Nanobody variants against Base plate wedge protein 53

The target is Base plate wedge protein 53 from Microbulbifer.

Target sequence: MDEDFAPRESDLSQTYREGDVTVQIDIYEDGEGGWLLEIVDENNNSTVWEDSFDTEQEALDEALDALREEGIAAFVGPVQEADEHW

Starting nanobody, numbered sequentially along the chain: EVQLLESGGGEVQPGGSLRLSCAASGFKIRFAVMSWYRQAPGKQREWVSTIKPRGITNYAESVKGRFTISRDNAKNTLYLQMSSLRAEDTAVYYCAKQEARSPSKGPGDNLYWGQGTLVTVKP

Folding the sequences together gives this model.
């Protein structure tokens, strides 16, 4: 049985841009009083954090810290179907 | 520890249907990026479908409209409903979990895999 309720997205969710590259910082409720953090690139590759955050601001701070420390390229993945096309 | 156990494979006629299951333990699937992959004899393992924690789903072009990924978060189980099956769908199907990020890691290439379940579509 699938969960049919979409979790509420935080107003802190935002697009992060560095040069010509963008990613989406998505922060949404975990259903248990906390917040999940996901970074989605242009090819729909997701980076998910394994633990929820107590507040949405803590999730945003972690996202921005990770992006600053590692650079946006660390969160960009390949186009999924490129290698399997014949 | 992360464990994934696929079931539901078998033999089916062309045009038939099967539902695959993947029982997960060691993590909550509602917080995970979960996927199905398949590998036909002599071919590389190929991506089939993904469901993200928010419930967003994506499909390989070859299965769109025929396969549906879903999950039951309360049972911690991932599903693949396959219909309109064709001979080219014959493969071992694998459940996969994307490695989650801890602080200071980039997008992971690592996946945790089940042992697979064989689907055979008779010619």
């Amino acid at each position: 049985m699938d969960e049919d309720f979409a979790p509420r997205e935080s107003d802190l969710s935002q697009t992060y841009r560095e040069g010509d590259v963008t990613v989406q910082i998505d922060i949404y409720e975990d259903g248990e009083g906390g917040w999940l953090l996901e970074i989605v690139d242009e090819n729909n590759n997701s980076t998910v954090w394994e633990d929820s955050f107590d507040t949405e601001q803590e999730a945003l701070d972690e996202a921005l810290d990770a992006l600053r420390e590692e650079g946006i390229a660390a969160f960009v993945g390949p186009v999924q179907e490129a290698d399997e096309h014949w | 520890e992360v464990q994934l156990l696929e079931s539901g494979g078998g033999e089916v006629q062309p045009g038939g249907s099967l539902r695959l299951s993947c029982a997960a333990s060691g993590f909550k699937i509602r917080f995970a990026v979960m996927s199905w992959y398949r590998q036909a004899p002599g071919k590389q393992r190929e991506w089939v479908s993904t469901i993200k924690p928010r419930g967003i789903t994506n499909y390989a072009e070859s299965v769109k409209g025929r396969f549906t990924i879903s999950r039951d978060n309360a049972k911690n189980t991932l599903y693949l409903q396959m219909s309109s099956l064709r001979a080219e769908d014959t493969a071992v199907y694998y459940c996969a979990k994307q490695e989650a990020r801890s602080p200071s890691k980039g997008p992971g290439d690592n996946l945790y895999w089940g042992q697979g379940t064989l689907v055979t579509v008779k010619p």

The structures and binding effects described here may be plausible, but they are computed, not measured.

The first variant, S104T in the binder's CDR3, scores level with the starting design, which remains the running best. S104 only grazes target E62, and threonine finds no lasting partner, so this position seems to contribute little.

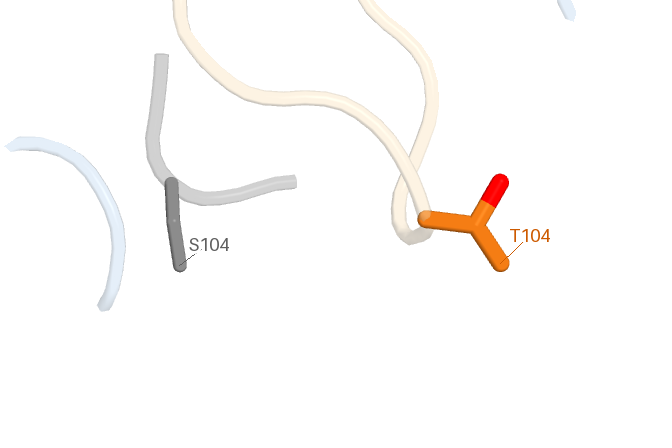
S104T with the old binder laid onto the new pose, the old side chain gray and the new one orange; target residues, blue in close-ups, are too distant to be drawn. In every panel, a dashed line is a polar contact in that particular model; some don't hold up in repeat predictions, and the text doesn't count them.

F31R in CDR1 raises predicted affinity. The phenylalanine rests against target D30 and L36. Arginine keeps the L36 contact, forms salt bridges with target D30 and E32, and hydrogen-bonds to S52 and the E50 backbone. A positive charge plausibly suits this acidic patch, although the pose shifts and binder R101 loses its backbone bond to target E50. This variant becomes the running best.

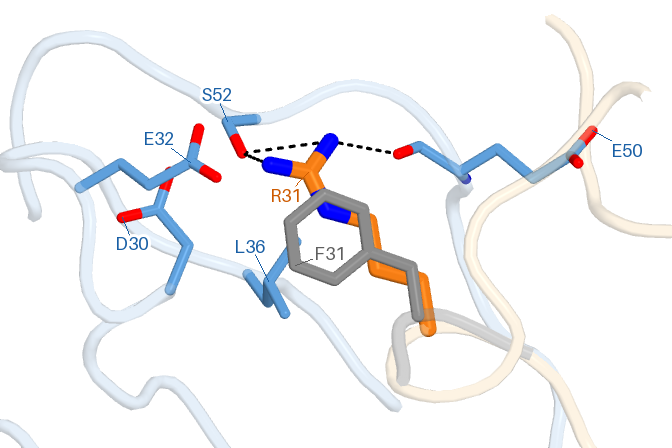
F31R among target D30, E32, L36, E50 and S52.

R30H in CDR1 with P53M in CDR2 scores below the running best. Histidine loses the hydrogen bond from R30 to the target's D30 backbone. Methionine extends the proline's contact with target V48 to Y28 and E38, but the binder moves, and its K97 loses a salt bridge to target E50. Either edit could be responsible, and neither is kept.

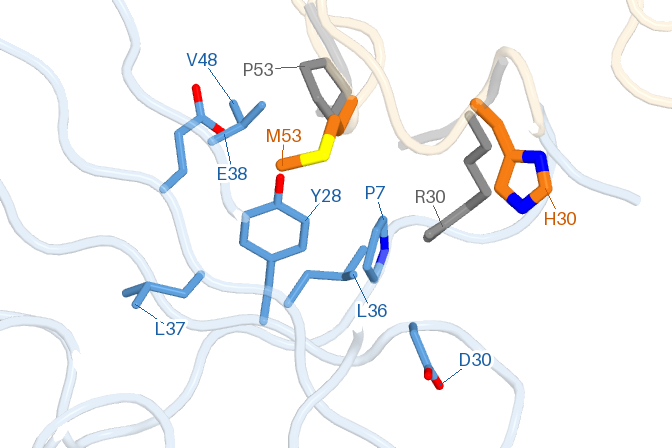
R30H and P53M with target Y28, D30, E38 and V48.

K52L in CDR2 with L111K in CDR3 leaves predicted affinity about the same, and the running best stands. Leucine still lies against target S46 but cannot make the lysine's hydrogen bonds to S46 and the N44 backbone. Binder position 111 has no stable contact either way. In the shifted pose, new contacts such as binder P53 against target E38 may offset the loss.

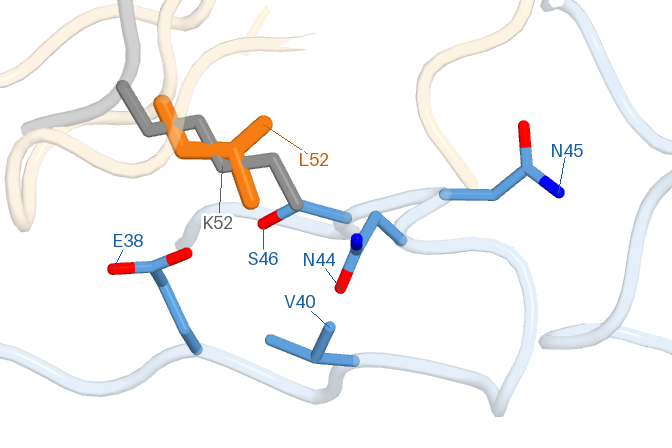
K52L beside target E38, N44 and S46.

F27M in CDR1 with R54G in CDR2 brings a large predicted loss and is dropped. In the running best, F27 only brushes target E50, whereas R54 forms salt bridges with target E9 and D26 and lies against Y28. The variant cannot be placed reliably. Losing the arginine is the likelier cause, though the edits are not separated.

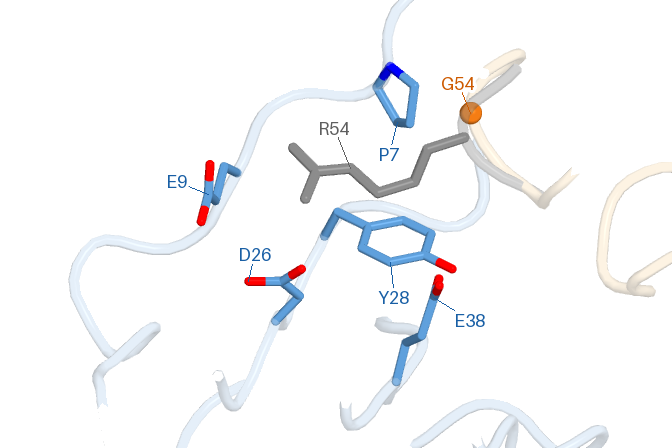
R54G, laid onto the earlier design's pose, with target E9, D26 and Y28.

K28Y and R31Y, both in CDR1, come out behind in the prediction. The first removes a salt bridge to target E32. The second retains contact with target L36 but gives up the arginine's salt bridges and hydrogen bonds. Removing both charges beside this acidic loop may be too costly, and the running best is unchanged.

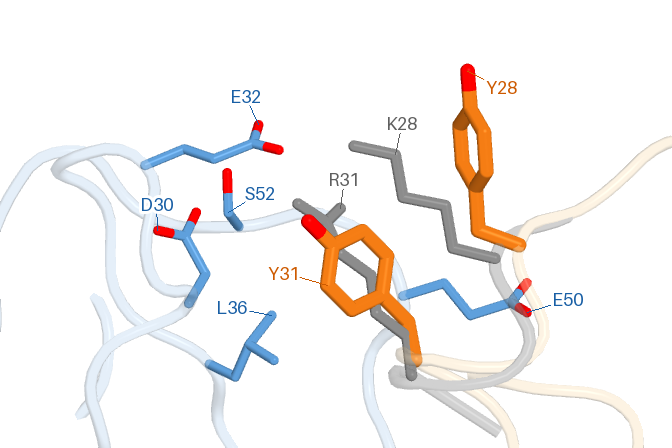
K28Y and R31Y near target D30, E32 and L36.

With V33W in CDR1 and R54I, predicted affinity falls sharply, so neither is adopted. No dependable pose emerges. Tryptophan may be too bulky where valine meets target V48, and isoleucine cannot pair with target E9 and D26, but both explanations rest on the old contacts alone.

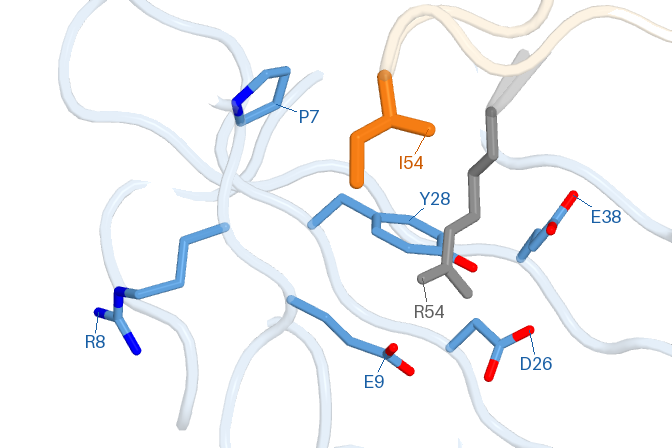
R54I with target P7, E9, D26 and Y28.

K52R with R54L scores about even with the running best and does not replace it. L54 sits against target P7 and Y28 without the arginine's salt bridges. Meanwhile, in a shifted pose, R52 leaves target N44 and S46 to pair with D26 and E38. CDR2 thus still offers a positive charge to this acidic surface, which may compensate for losing R54.

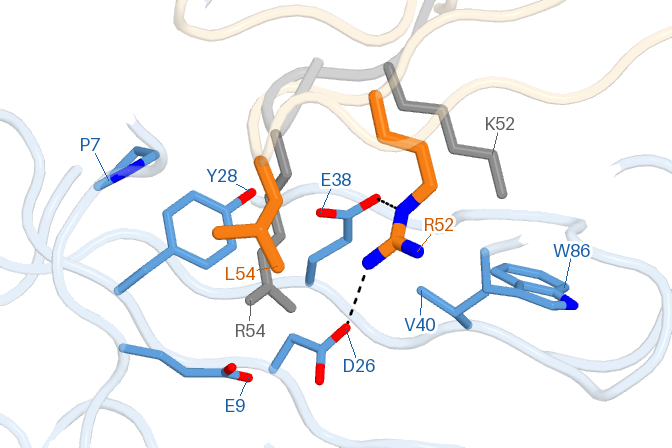
K52R and R54L among target P7, D26, Y28 and E38.

N58D in CDR2 with R101Y in CDR3 gives a large predicted gain, and both edits enter the running best. Position 58 has no persistent contact before or after. Y101 preserves the arginine's backbone bond to target V48 and its packing against T47, W49 and F75. It also lies against target A66 and E70, with a hydrogen bond replacing the E70 salt bridge. The pose adjusts, bringing binder P107 onto target F75. An aromatic ring probably fills this largely hydrophobic site better, although this variant does not isolate its effect.

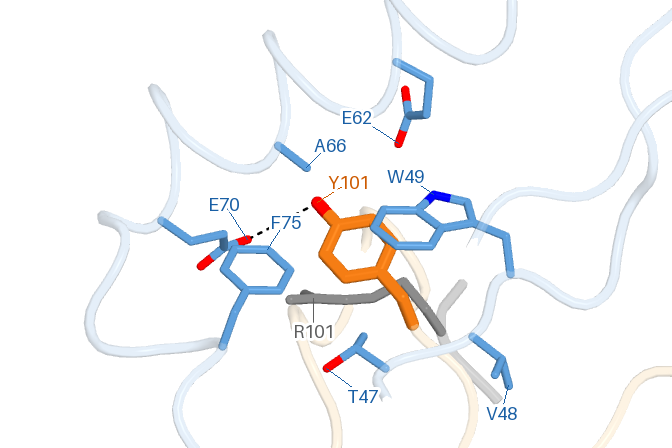
R101Y among target V48, W49, A66, E70 and F75.

K52N alone scores far below the running best and is discarded. The lysine's hydrogen bonds to target N44 and S46 disappear, and the shorter asparagine only skims E38 and S46. Since leucine and arginine are tolerated in earlier paired edits, reach and packing may matter here more than charge alone.

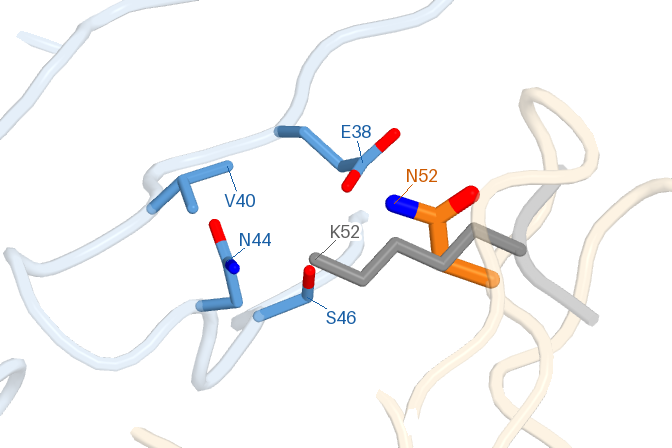
K52N near target E38, N44 and S46.

R54N with P107V in CDR3 is expected to hurt binding greatly and is not retained. Asparagine contacts target P7 and Y28 but loses the salt bridges to E9 and D26. Valine keeps the proline's contacts with target A74 and F75 while trading E70 for T47. Both the missing charge and a less constrained CDR3 could contribute.

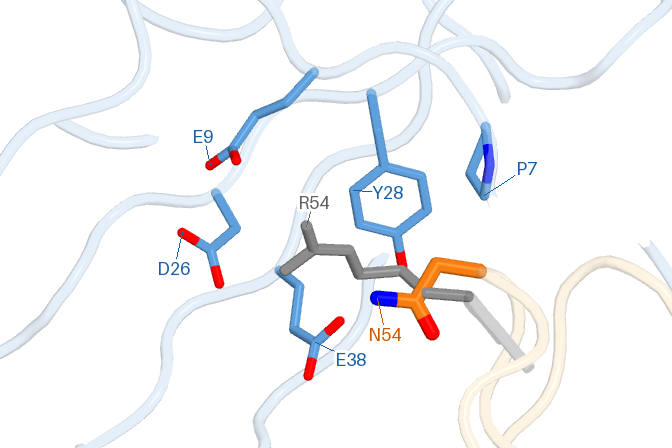
R54N beside target P7, E9, D26 and Y28.

A32P in CDR1 with R54Y comes out far behind in the prediction and is set aside. A32 has only a glancing contact with target E50, and the variant's placement is too uncertain to show new contacts. Proline may distort CDR1, while tyrosine lacks the charge that R54 presents to target E9 and D26.

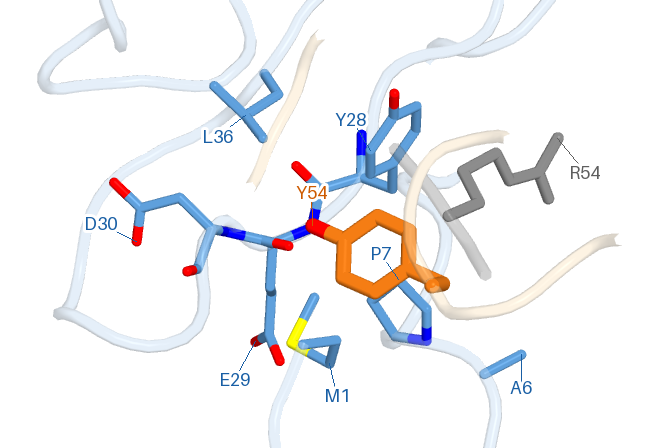
R54Y, laid onto the earlier design's pose, with target P7, Y28 and D30.

Y101R with P107L causes a steep fall in predicted affinity, leaving the running best in place. The restored arginine holds the backbone bond to target V48 and touches W49, but lacks the tyrosine's contacts with T47, A66, E70 and F75. Leucine meets target T47 and F75 while losing E70 and A74. Together the edits appear to loosen CDR3 from the target's helical surface.

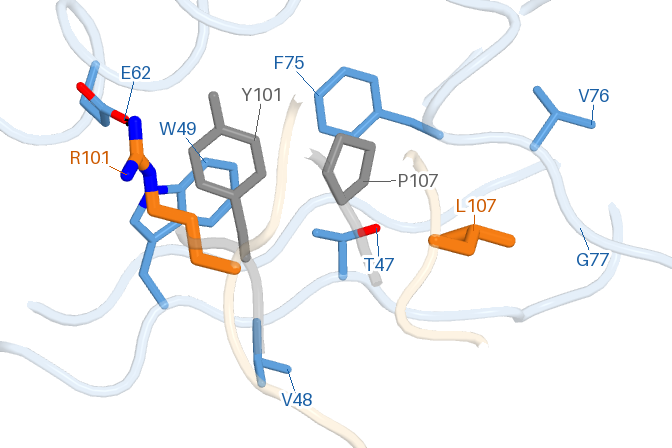
Y101R and P107L with target T47, V48, W49 and F75.

R54V alone is a predicted loss and is not carried forward. Valine fits against target P7 and Y28, but the salt bridges to E9 and D26 are gone. This single edit suggests that hydrophobic contact cannot fully replace the charge pairing.

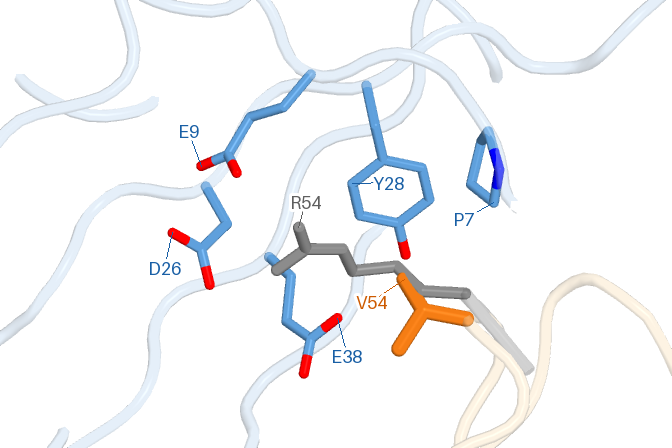
R54V near target P7, E9, D26 and Y28.

R54I with P107Y scores far below the running best, which stays. Isoleucine, like valine, contacts target P7 and Y28 without salt bridges. Tyrosine keeps target F75 but exchanges E70 and A74 for S46. The binder shifts, and its R31 and K97 lose their bonds to target E50. The drop exceeds that of R54V, hinting that replacing P107 adds a cost.

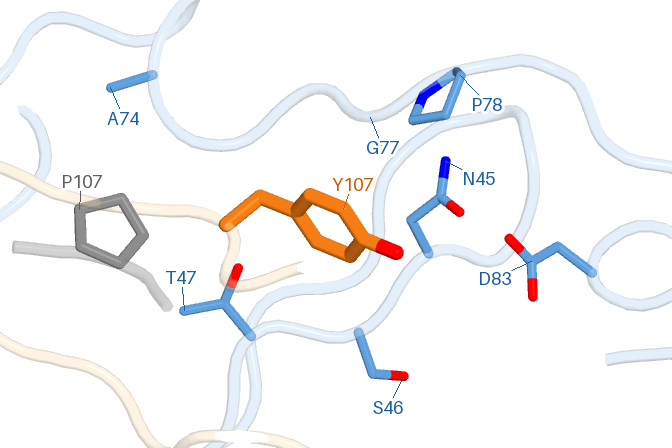
P107Y, with the old binder laid onto the new pose, near target S46, T47 and A74.

K52G with Y101R produces a large predicted loss, and both are left out. There is no trustworthy pose to inspect. Glycine has no side chain to reach target N44 and S46, and arginine lacks the ring that sits against A66 and F75, so CDR2 and CDR3 may both suffer.

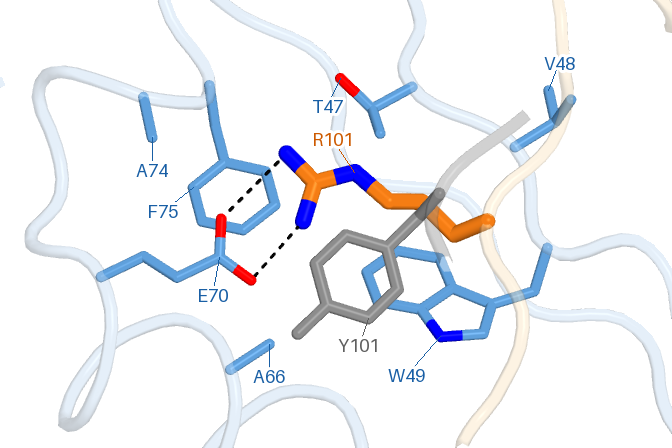
Y101R among target W49, A66, E70 and F75.

R30S with R31F comes out ahead in the prediction and becomes the running best. Serine gives up the hydrogen bond to the target's D30 backbone and just brushes L36. Before this edit, R31 contacts target L36 and E50 but no longer shows its earlier salt bridges. Phenylalanine spreads across target D30, L36, D51 and S52, and binder A100 gains contact with target W49. Although this reverses F31R, the surroundings now differ: the altered pose or the smaller neighbor may let the ring settle better.

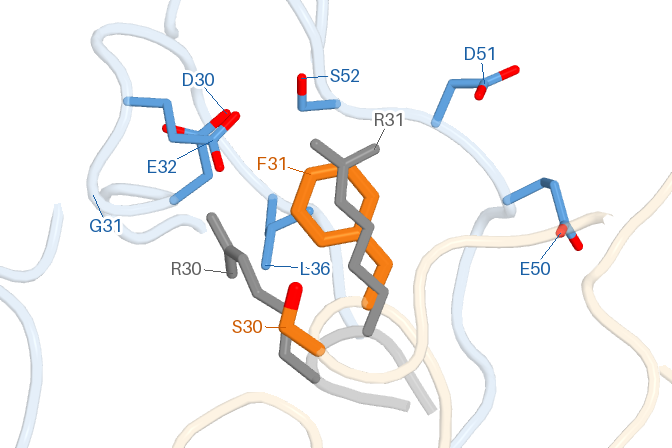
R30S and R31F with target D30, L36, D51 and S52.

The best design overall carries R30S, N58D and R101Y and scores far above the start in the prediction: EVQLLESGGGEVQPGGSLRLSCAASGFKISFAVMSWYRQAPGKQREWVSTIKPRGITDYAESVKGRFTISRDNAKNTLYLQMSSLRAEDTAVYYCAKQEAYSPSKGPGDNLYWGQGTLVTVKP

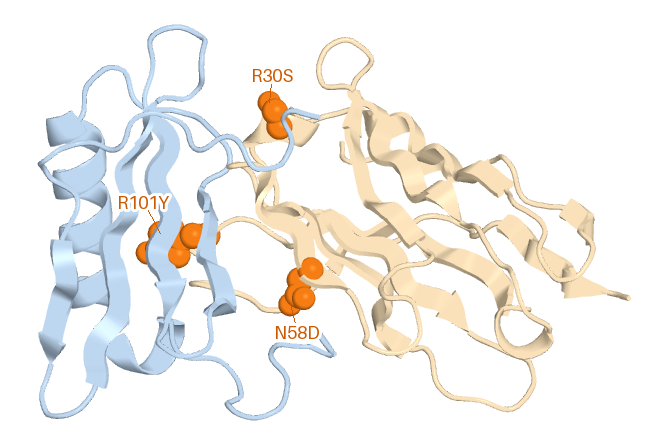
The final complex, with the target pale blue, the binder pale orange and side chains that differ from the start as orange spheres.

The predictions favor a binder that combines aromatic packing with well-placed positive charge. In CDR3, they favor tyrosine at 101, set against target W49, A66, E70 and F75 with its backbone bonded to V48, and proline at 107 against target A74 and F75. In CDR2, they favor arginine at 54 for target E9 and D26, and a long side chain at 52, such as lysine reaching target N44 and S46. Binder K28 and K97 add salt bridges to target E32 and E50, though neither is tested alone. Binder position 31 depends on context, with arginine preferred in the starting design and phenylalanine alongside S30 and Y101.

The changes to avoid, by these predictions, are shortening binder residue 52 to asparagine or glycine and removing the charge at 54 without supplying another nearby. Variants that replace Y101 or P107, or put tryptophan at 33, also fare poorly, though always as paired edits. The substitutions tried at binder positions 104 and 111 show no predicted benefit.